Substitutions in a three-helix minibinder against BrxF

The target was BrxF, a P-loop-containing protein of the bacterial BREX-3 system, a defence against phage. The binder was a 63-residue minibinder. Substitutions were tried in turn on the parent sequence, meaning the best design so far, which was replaced only when a mutant was predicted to be better.

Target sequence: MIEQTTQLEQAIQQAASQYFRLVILAGAPGSGKTAALQSVAQRAGCELVKVNLELSKRMLELTRIQRSRQVERLFKEIVSGQPGDVVILDNLEILFDADLEVEPLRLLQVSSRNRTVVASWNGSYVDGTLTYAEPGHPEFIQFKQTEAIVLPVQTTEGN
Starting binder sequence: SPLEAYLKLLGEMLKLIEENPKTLSKERFEEEFEKRVKNYKNPKVIEDMREYVEKVKKEAQAR

In silico complex, binder last:
């Protein structure tokens, strides 16, 4: 039983030598991503950043147009405001909202050039393809080249 | 959109607290929150928001 936390820690060390220092933990909603990320955060002495909440707090007073124009800057400010060399991000679903007109994988990549970024991802990683959501979902999208270290979440039987 | 729904929920709960800083009972707070979230899809995202607005409520009542 190789713990997901150890696998993530190894990926974080490997990412430090990459152009984009990005680690993605991919799995379906409820598959254990948050627990694994919380465990890594505890061992690393850093916070688990709840991106949906942090972005929403900063967007409350913005118009729809301002949100799409500012989401990239606001996200980068959230990341840069974290202490330490490793930033751990969870709950990124609002970045995929079509109204924001941002490319979430690209945003993660550019935010990971000078910091190691670990992010949860609601989807799957199969045969080198990173998928967000499922076929038929309005936000469904696939990436054949990620330029990130992608780990599928390890679940116990029965979820 | 899902973003607008999330922002509406957050904004409405913060406004409820702001308008009732000393008088918002736990039962009314929970009722108002649950009414708004019944059809929301992501329970983890909702729980993080609940924790935040509960913190804001406690801070408002302590003043």
């Amino acid at each position: 039983m190789i713990e997901q936390t150890t696998q993530l820690e190894q990926a974080i060390q490997q990412a430090a030598s990459q152009y984009f220092r990005l680690v993605i933990l991919a799995g379906a909603p409820g598959s254990g991503k948050t627990a694994a990320l919380q465990s890594v955060a505890q061992r690393a002495g850093c916070e688990l950043v709840k991106v949906n909440l942090e972005l929403s707090k900063r967007m409350l007073e913005l118009t729809r147009i301002q949100r799409s124009r500012q989401v990239e800057r606001l996200f980068k400010e959230i990341v840069s405001g974290q202490p330490g060399d490793v930033v751990i991000l969870d709950n990124l679903e609002i970045l995929f909202d079509a109204d924001l007109e941002v490319e979430p994988l690209r945003l993660l990549q550019v935010s990971s050039r000078n910091r190691t970024v670990v992010a949860s991802w609601n989807g799957s990683y199969v045969d080198g393809t990173l998928t967000y959501a499922e076929p038929g979902h309005p936000e469904f999208i696939q990436f054949k080249q990620t330029e990130a270290i992608v780990l599928p979440v390890q679940t116990t039987e029965g979820n | 959109s899902p973003l607008e729904a999330y922002l509406k929920l957050l904004g409405e709960m913060l406004k409820l607290i702001e308008e009732n800083p000393k008088t918002l009972s736990k039962e009314r707070f929970e009722e108002e929150f649950e009414k708004r979230v019944k059809n929301y899809k992501n329970p983890k995202v909702i729980e993080d928001m609940r924790e935040y607005v509960e913190k804001v409520k406690k801070e408002a009542q302590a003043r």

All structures and binding outcomes described here were computed, and none should be taken as a laboratory result.

The target site combined a greasy helical surface (Leu53, Met59, Leu60, Leu100) with basic residues (Lys50, Arg64, Arg67) and acidic ones (Glu93, Asp97, Asp99). In the starting model, helix 1 of the binder placed Leu3 against target Ile94, Asp97 and Leu100, Glu4 in a salt bridge with target Arg64, and Tyr6, Leu7 and Leu10 around target Ser56. Helix 3 placed Val45 against target Asn52 and Asn91, Asp48 and Glu51 in salt bridges with target Lys50, and Tyr52 over target Leu53 and Lys57.

1. The first mutant carried Pro2Ala, at the start of binder helix 1. Pro2 made only a marginal contact with target Asp97. The predicted call was no difference, and the parent sequence was retained. Ala2 kept the same slight contact, so the interface probably had little to gain or lose from this side chain.

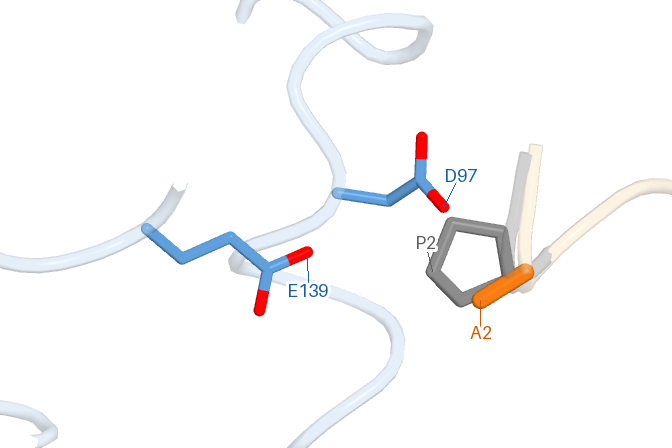
Close-up of Pro2Ala with target residues Asp97 and Glu139; the old side chain is gray, the new one orange and the target's residues blue. Only one of the repeated predictions is pictured each time, with dashes for its possible hydrogen bonds; only those that persist from model to model count as bonds in the text.

2. The next mutant combined Leu14Ile + Glu51Leu. Leu14, on binder helix 1, lay at the fringe of target Leu60, while Glu51, on helix 3, formed a salt bridge with target Lys50. The model listed the effect of the pair on binding as unfavorable, and the parent sequence stood. Ile14 kept its marginal contact, but Leu51 had no lasting contact with the target. Loss of the charge pairing with Lys50 may have contributed, although the two substitutions were not separated.

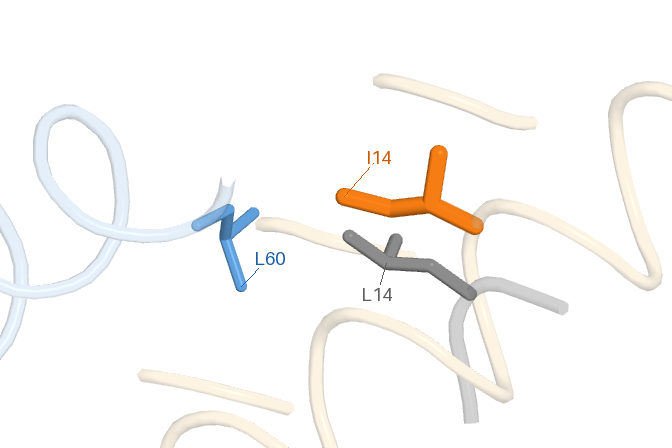
Close-up of Leu14Ile beside target residue Leu60.

3. Glu4Asp + Tyr52Met altered both binding helices. Glu4 paired with target Arg64 and lay near the like-charged Asp99, and Tyr52 covered target Leu53 and Lys57. Binding to the target under this pair was predicted to be severely impaired, and the mutant was not carried forward. The model could not place it reliably on the target, so its new contacts could not be read. The result alone did not show which substitution was responsible.

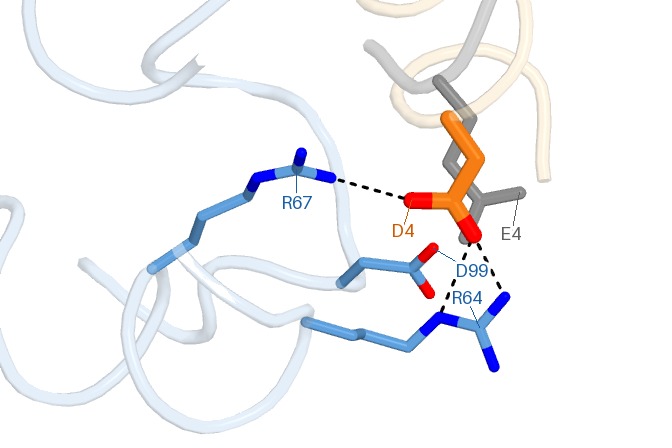
Close-up of Glu4Asp with target residues Arg64, Arg67 and Asp99.

4. Leu14Ser was then tested alone. Leu14 only grazed target Leu60. One would expect this mutant, on the model's evidence, to bind the target far more weakly than the parent sequence, which was kept. Again no trustworthy placement was obtained. So small a contact hardly accounts for so large a predicted loss; the polar serine may instead have disturbed packing within the binder itself.

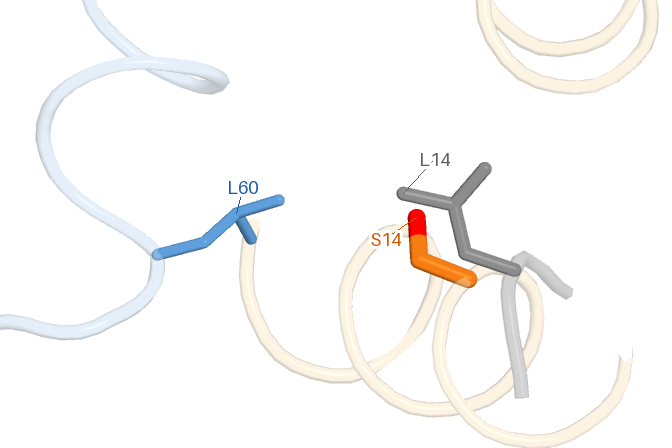
Close-up of Leu14Ser beside target residue Leu60.

5. Glu4Asp was next examined without a partner, in the same parent sequence as before. Glu4 held its salt bridge with target Arg64, close to Asp99. Per the model, binding after the substitution moved neither up nor down to any real extent, and the parent sequence remained. Asp4 paired with both Arg64 and Arg67 of the target, presumably because the negative charge was conserved. This pointed to Tyr52Met as the likelier source of the loss in the earlier pair.

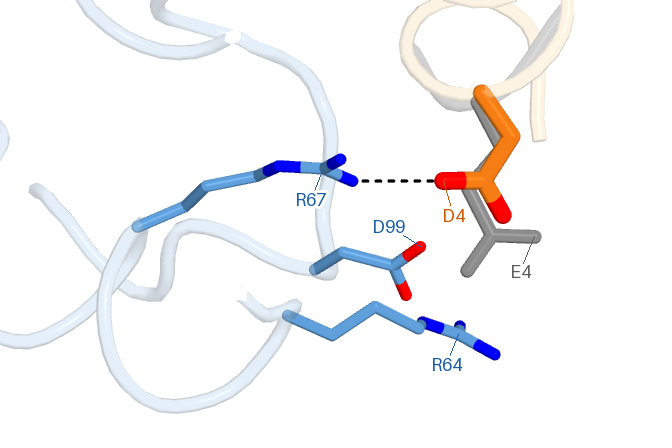
Close-up of Glu4Asp with target residues Arg64, Arg67 and Asp99.

6. Val37Ser lay on helix 2 of the binder, away from the interface, where Val37 had no lasting contact with the target. The predicted call was better, and this mutant became the parent sequence. Ser37 did not touch the target either, so the contacts do not explain the gain. An indirect benefit from a polar residue at this position is possible but was not shown.

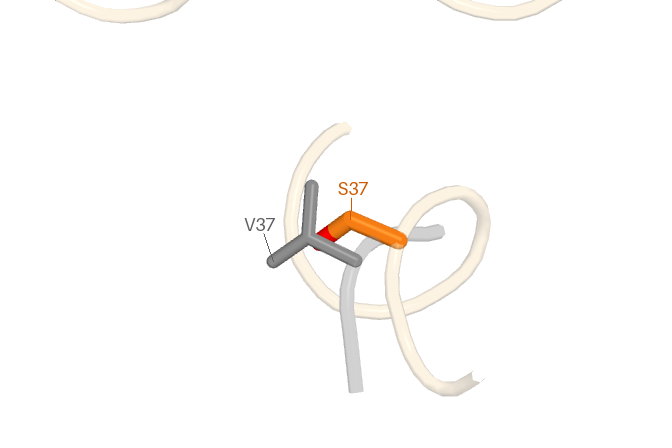
Close-up of Val37Ser, with no target residue near enough to be drawn.

7. Glu4Asp + Leu7Thr was built on the new parent sequence, in which Glu4 paired with target Arg67 and Leu7 lay against target Ser56, Met59, Leu60 and Arg67. The model listed the effect on binding as essentially null, and the mutant was set aside. Asp4 kept the salt bridge. Thr7 touched the same four residues and added a hydrogen bond to Arg67, while Tyr6 lost its contacts with Asn52 and Ser56. The new polar contact may have offset the smaller greasy surface.

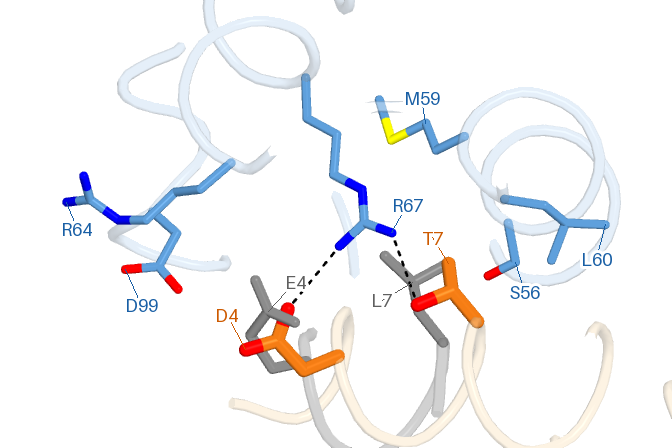
Close-up of Leu7Thr and Glu4Asp with target residues Ser56, Met59, Leu60, Arg64, Arg67 and Asp99.

8. Leu3Met + Leu10Val changed two greasy residues of helix 1. Leu3 packed against target Ile94, Asp97 and Leu100, and its backbone was hydrogen-bonded to Asp97; Leu10 packed against Ser56 and Leu60. Binding under the pair was predicted to be badly impaired, and the parent sequence was kept. Met3 preserved every contact of Leu3, whereas Val10 retained Leu60 but lost Ser56. That modest change does not account for the size of the drop, and the two effects were not separated.

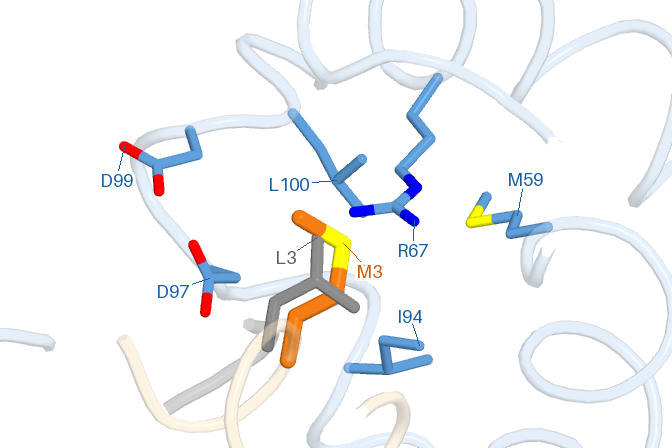
Close-up of Leu3Met with target residues Met59, Arg67, Ile94, Asp97, Asp99 and Leu100.

9. Tyr6Gln + Leu7Tyr exchanged neighbouring side chains. Tyr6 packed against target Asn52, Ser56 and Ile94, and Leu7 against Ser56, Met59, Leu60 and Arg67. One would expect this mutant, by the model, to bind the target more weakly than the parent sequence, which stayed in place. Gln6 formed hydrogen bonds to Asn52 and Ser56, and Tyr7 kept all of Leu7's partners, but contacts of Ser1 and the Leu3 backbone with the target were lost. The missing aromatic surface at position 6 may have mattered, though Leu7Tyr could also have contributed.

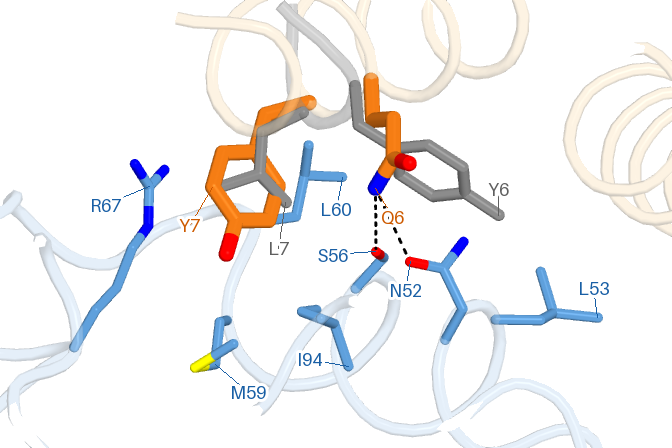
Close-up of Leu7Tyr and Tyr6Gln with target residues Asn52, Leu53, Ser56, Met59, Leu60, Arg67 and Ile94.

10. Tyr6Val + Leu10Glu altered the same face of helix 1, where Tyr6 met target Asn52, Ser56 and Ile94 and Leu10 met Ser56 and Leu60. Per the model, binding moved downward relative to the parent sequence, and the mutant was rejected. Val6 retained only a trace of contact with Ile94, and Glu10 still lay against Leu60. A charge beside a greasy leucine and the loss of the large tyrosine are both plausible causes, and the pair does not distinguish them.

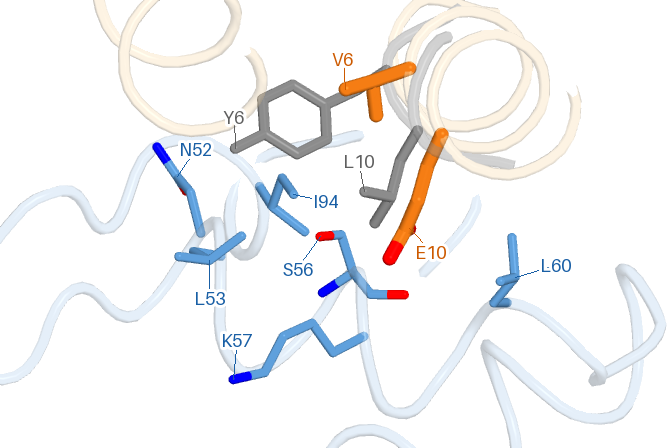
Close-up of Leu10Glu and Tyr6Val with target residues Asn52, Leu53, Ser56, Lys57, Leu60 and Ile94.

11. Val45Asp was placed on helix 3. In the current parent sequence, Val45 had no lasting contact with the target. The predicted call was better, and this mutant became the new parent sequence. Asp45 packed against and hydrogen-bonded to target Asn52, although it also lay near the like-charged Glu93. The polar partnership with Asn52 probably outweighed that repulsion and the loss of some helix 1 contacts.

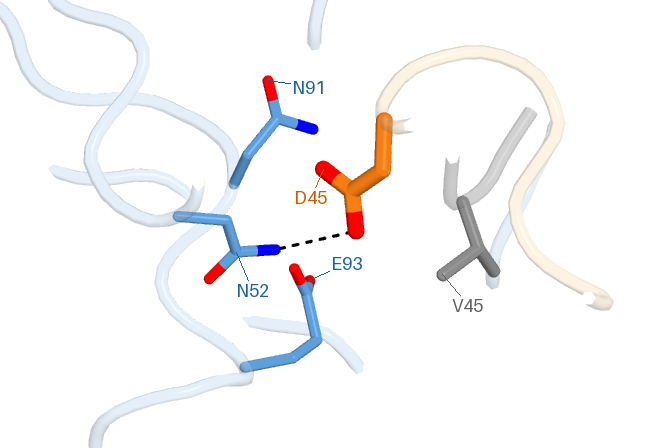
Close-up of Val45Asp with target residues Asn52, Asn91 and Glu93.

12. Leu10Arg replaced a leucine that packed against target Ser56, Lys57 and Leu60. The model listed its effect on binding as strongly unfavorable, and the parent sequence was retained. Arg10 touched Ser56 and Leu60 and formed a hydrogen bond to Ser56, but the binder shifted on the target and Asp45 lost its contacts with Asn52. A long, positively charged side chain probably fitted poorly in this greasy site close to Lys57.

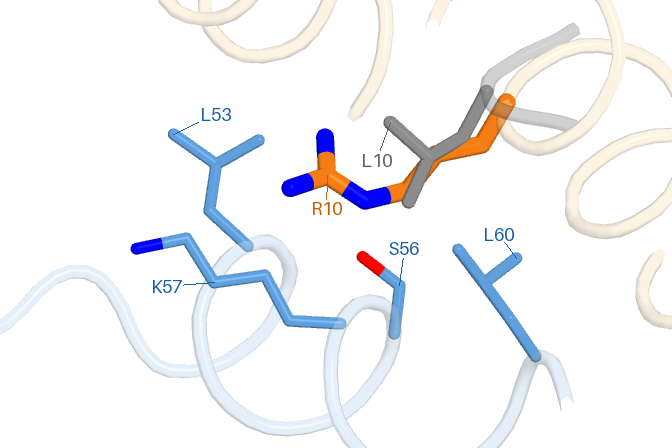
Close-up of Leu10Arg with target residues Leu53, Ser56, Lys57 and Leu60.

13. Leu7Asn + Leu10Ala trimmed two leucines. Leu7 contacted target Ser56, Met59 and Arg67, and Leu10 contacted Ser56, Lys57 and Leu60. Binding was predicted to be largely preserved, without a gain, so the parent sequence was unchanged. Asn7 hydrogen-bonded to Ser56, and Ala10 made only slight contacts with Ser56 and Leu60. Tyr6 gained contacts with Asn52 and Ile94, which may have compensated for the lost greasy surface.

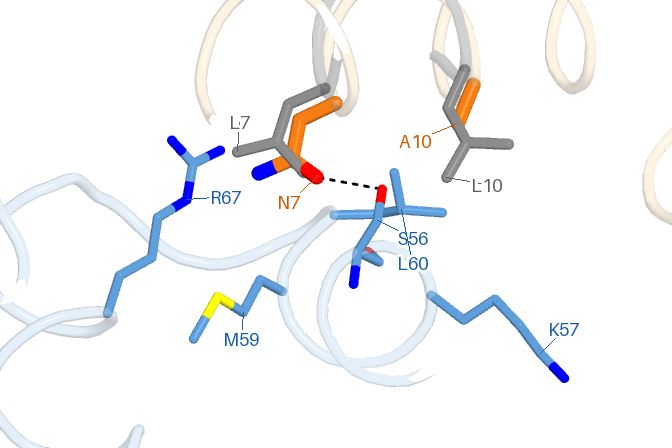
Close-up of Leu7Asn and Leu10Ala with target residues Ser56, Lys57, Met59, Leu60 and Arg67.

14. Leu3Gln introduced a polar side chain where Leu3 packed against target Ile94, Asp97 and Leu100. One would expect the mutant, on prediction, to bind the target about as tightly as the parent sequence, which was kept. Gln3 touched the same three residues. Its similar reach may explain the tolerance, since the site offered both greasy and polar neighbours.

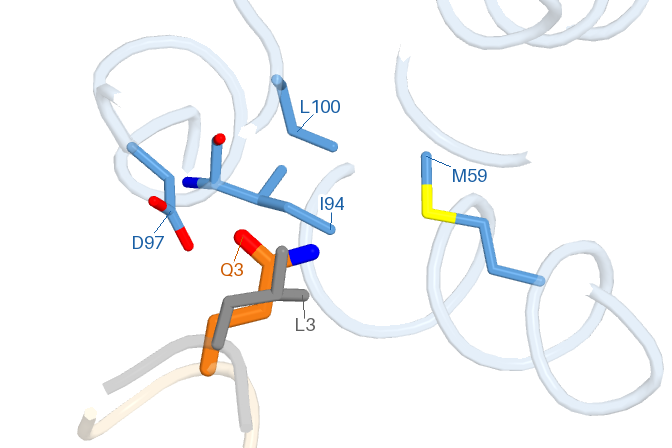
Close-up of Leu3Gln with target residues Met59, Ile94, Asp97 and Leu100.

15. Asp48Leu + Met49Glu modified helix 3. Asp48 formed a salt bridge with target Lys50, and Met49 made slight contact with Leu53. Per the model, binding moved far downward, and the mutant was discarded. No dependable placement was obtained, so the new contacts are unknown. Removal of the negative charge facing Lys50 is a likely contributor, but Met49Glu could have been equally harmful.

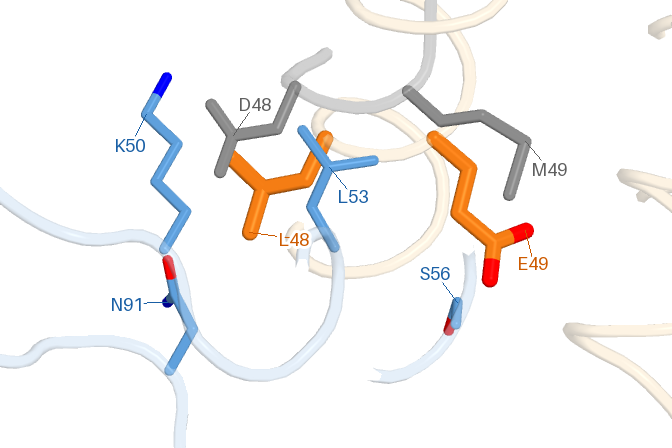
Close-up of Asp48Leu and Met49Glu with target residues Lys50, Leu53, Ser56 and Asn91.

16. Asp45Ala + Tyr52Trp also altered helix 3. Asp45 was hydrogen-bonded to target Asn52, near Glu93, and Tyr52 packed against Leu53 and Lys57. The predicted call was no real difference, and the parent sequence continued. Ala45 barely reached Asn52, while Trp52 kept both contacts of Tyr52. Retention of a large aromatic ring probably helped, although any opposing effects within the pair would have been hidden.

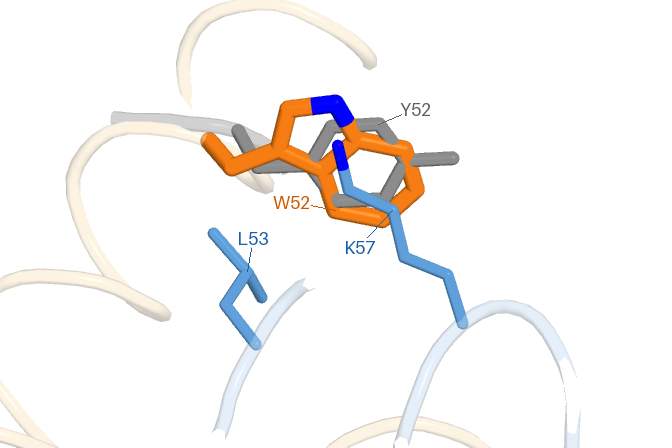
Close-up of Tyr52Trp with target residues Leu53 and Lys57.

17. Leu3Met + Lys44Gln joined helix 1 and helix 3. Leu3 packed against target Ile94, Asp97 and Leu100, and Lys44 against Thr34. The model listed the effect on binding as favorable, and the double mutant became the parent sequence. Met3 kept all three contacts, whereas Gln44 made only light contacts with Thr34, Lys50 and Asn91. Removal of a positive charge near Lys50 may have helped, but the gain cannot be assigned to either substitution.

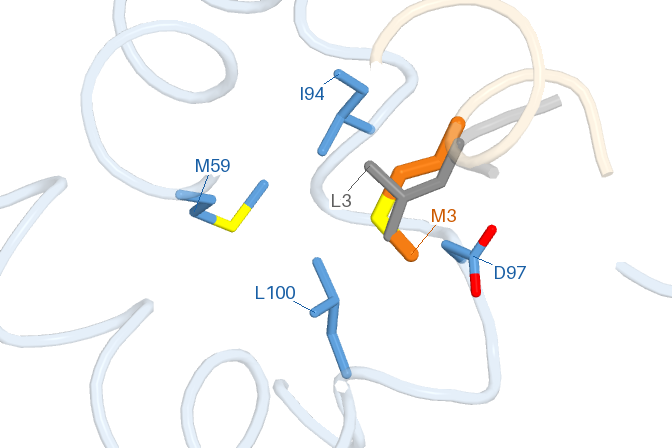
Close-up of Leu3Met with target residues Met59, Ile94, Asp97 and Leu100.

18. Asp45Asn removed the charge from a residue that contacted target Asn52 and lay near Glu93. Binding was predicted to be essentially preserved, and the parent sequence was not replaced. Asn45 still packed against Asn52 and gained a hydrogen bond to Glu93. Relief of the like-charge contact was perhaps balanced by the loss of the hydrogen bond to Asn52 and of some helix 1 contacts.

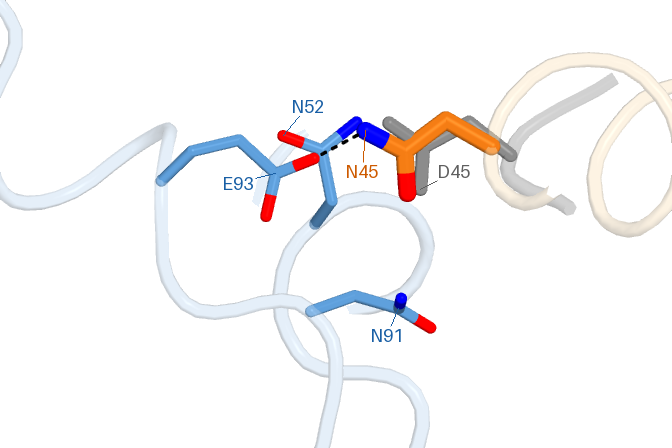
Close-up of Asp45Asn with target residues Asn52, Asn91 and Glu93.

19. Leu14Ala + Asp48Ser shortened one residue on each binding helix. Leu14 grazed target Leu60, and Asp48 formed a salt bridge with Lys50. One would expect this mutant, by the model, to bind the target far more weakly than the parent sequence, which was retained. Ala14 lost its contact, and Ser48 still touched Lys50 but without the salt bridge. The lost charge pairing probably contributed, with an unknown share due to Leu14Ala.

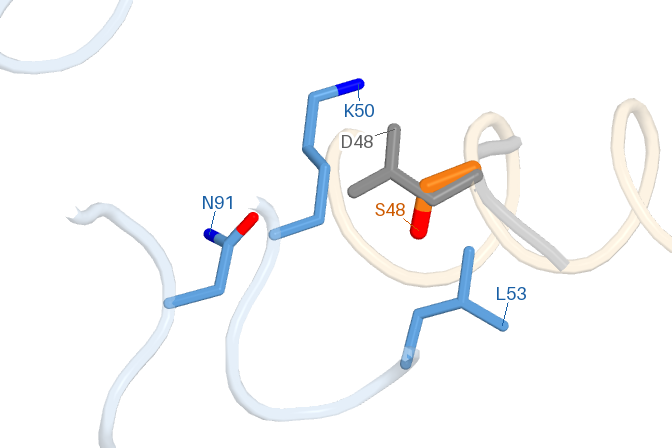
Close-up of Asp48Ser with target residues Lys50, Leu53 and Asn91.

The best design overall was therefore the mutant carrying Leu3Met, Val37Ser, Lys44Gln and Val45Asp, with a large predicted improvement over the starting sequence.

Final binder sequence: SPMEAYLKLLGEMLKLIEENPKTLSKERFEEEFEKRSKNYKNPQDIEDMREYVEKVKKEAQAR

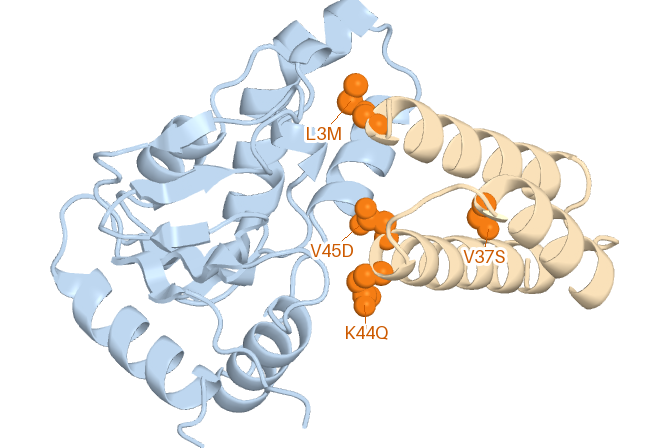
The whole final complex, with the target in pale blue, the binder in pale orange and the side chains that differ from the start as orange spheres.

The predictions favored a binder that matched the mixed character of this target. On helix 1, position 3 accepted Leu, Met or Gln against Ile94, Asp97 and Leu100, and position 4 needed only an acid facing Arg64 and Arg67. Tyr6 was best left in place, since both mutants lacking it were predicted to be weaker, though each carried a second change. Position 7 tolerated Thr and Asn in paired mutants. At position 10, Arg was clearly disfavored and Glu was suspect; Ala was tolerated alongside Leu7Asn, while the failure of Val alongside Leu3Met remained unexplained.

On helix 3, Asp45 was favored over Val, but Asn served about as well and Ala was tolerated beside Tyr52Trp, so the charge itself did not appear essential. Asp48 was best kept opposite Lys50, and Glu51 probably was too, although neither was tested alone. Position 52 called for a large aromatic residue over Leu53 and Lys57: Trp was tolerated, whereas Met was the probable cause of a large loss. Two positions mattered beyond their contacts. Leu14 was best left unchanged, and Ser37 was favored for reasons the interface did not reveal.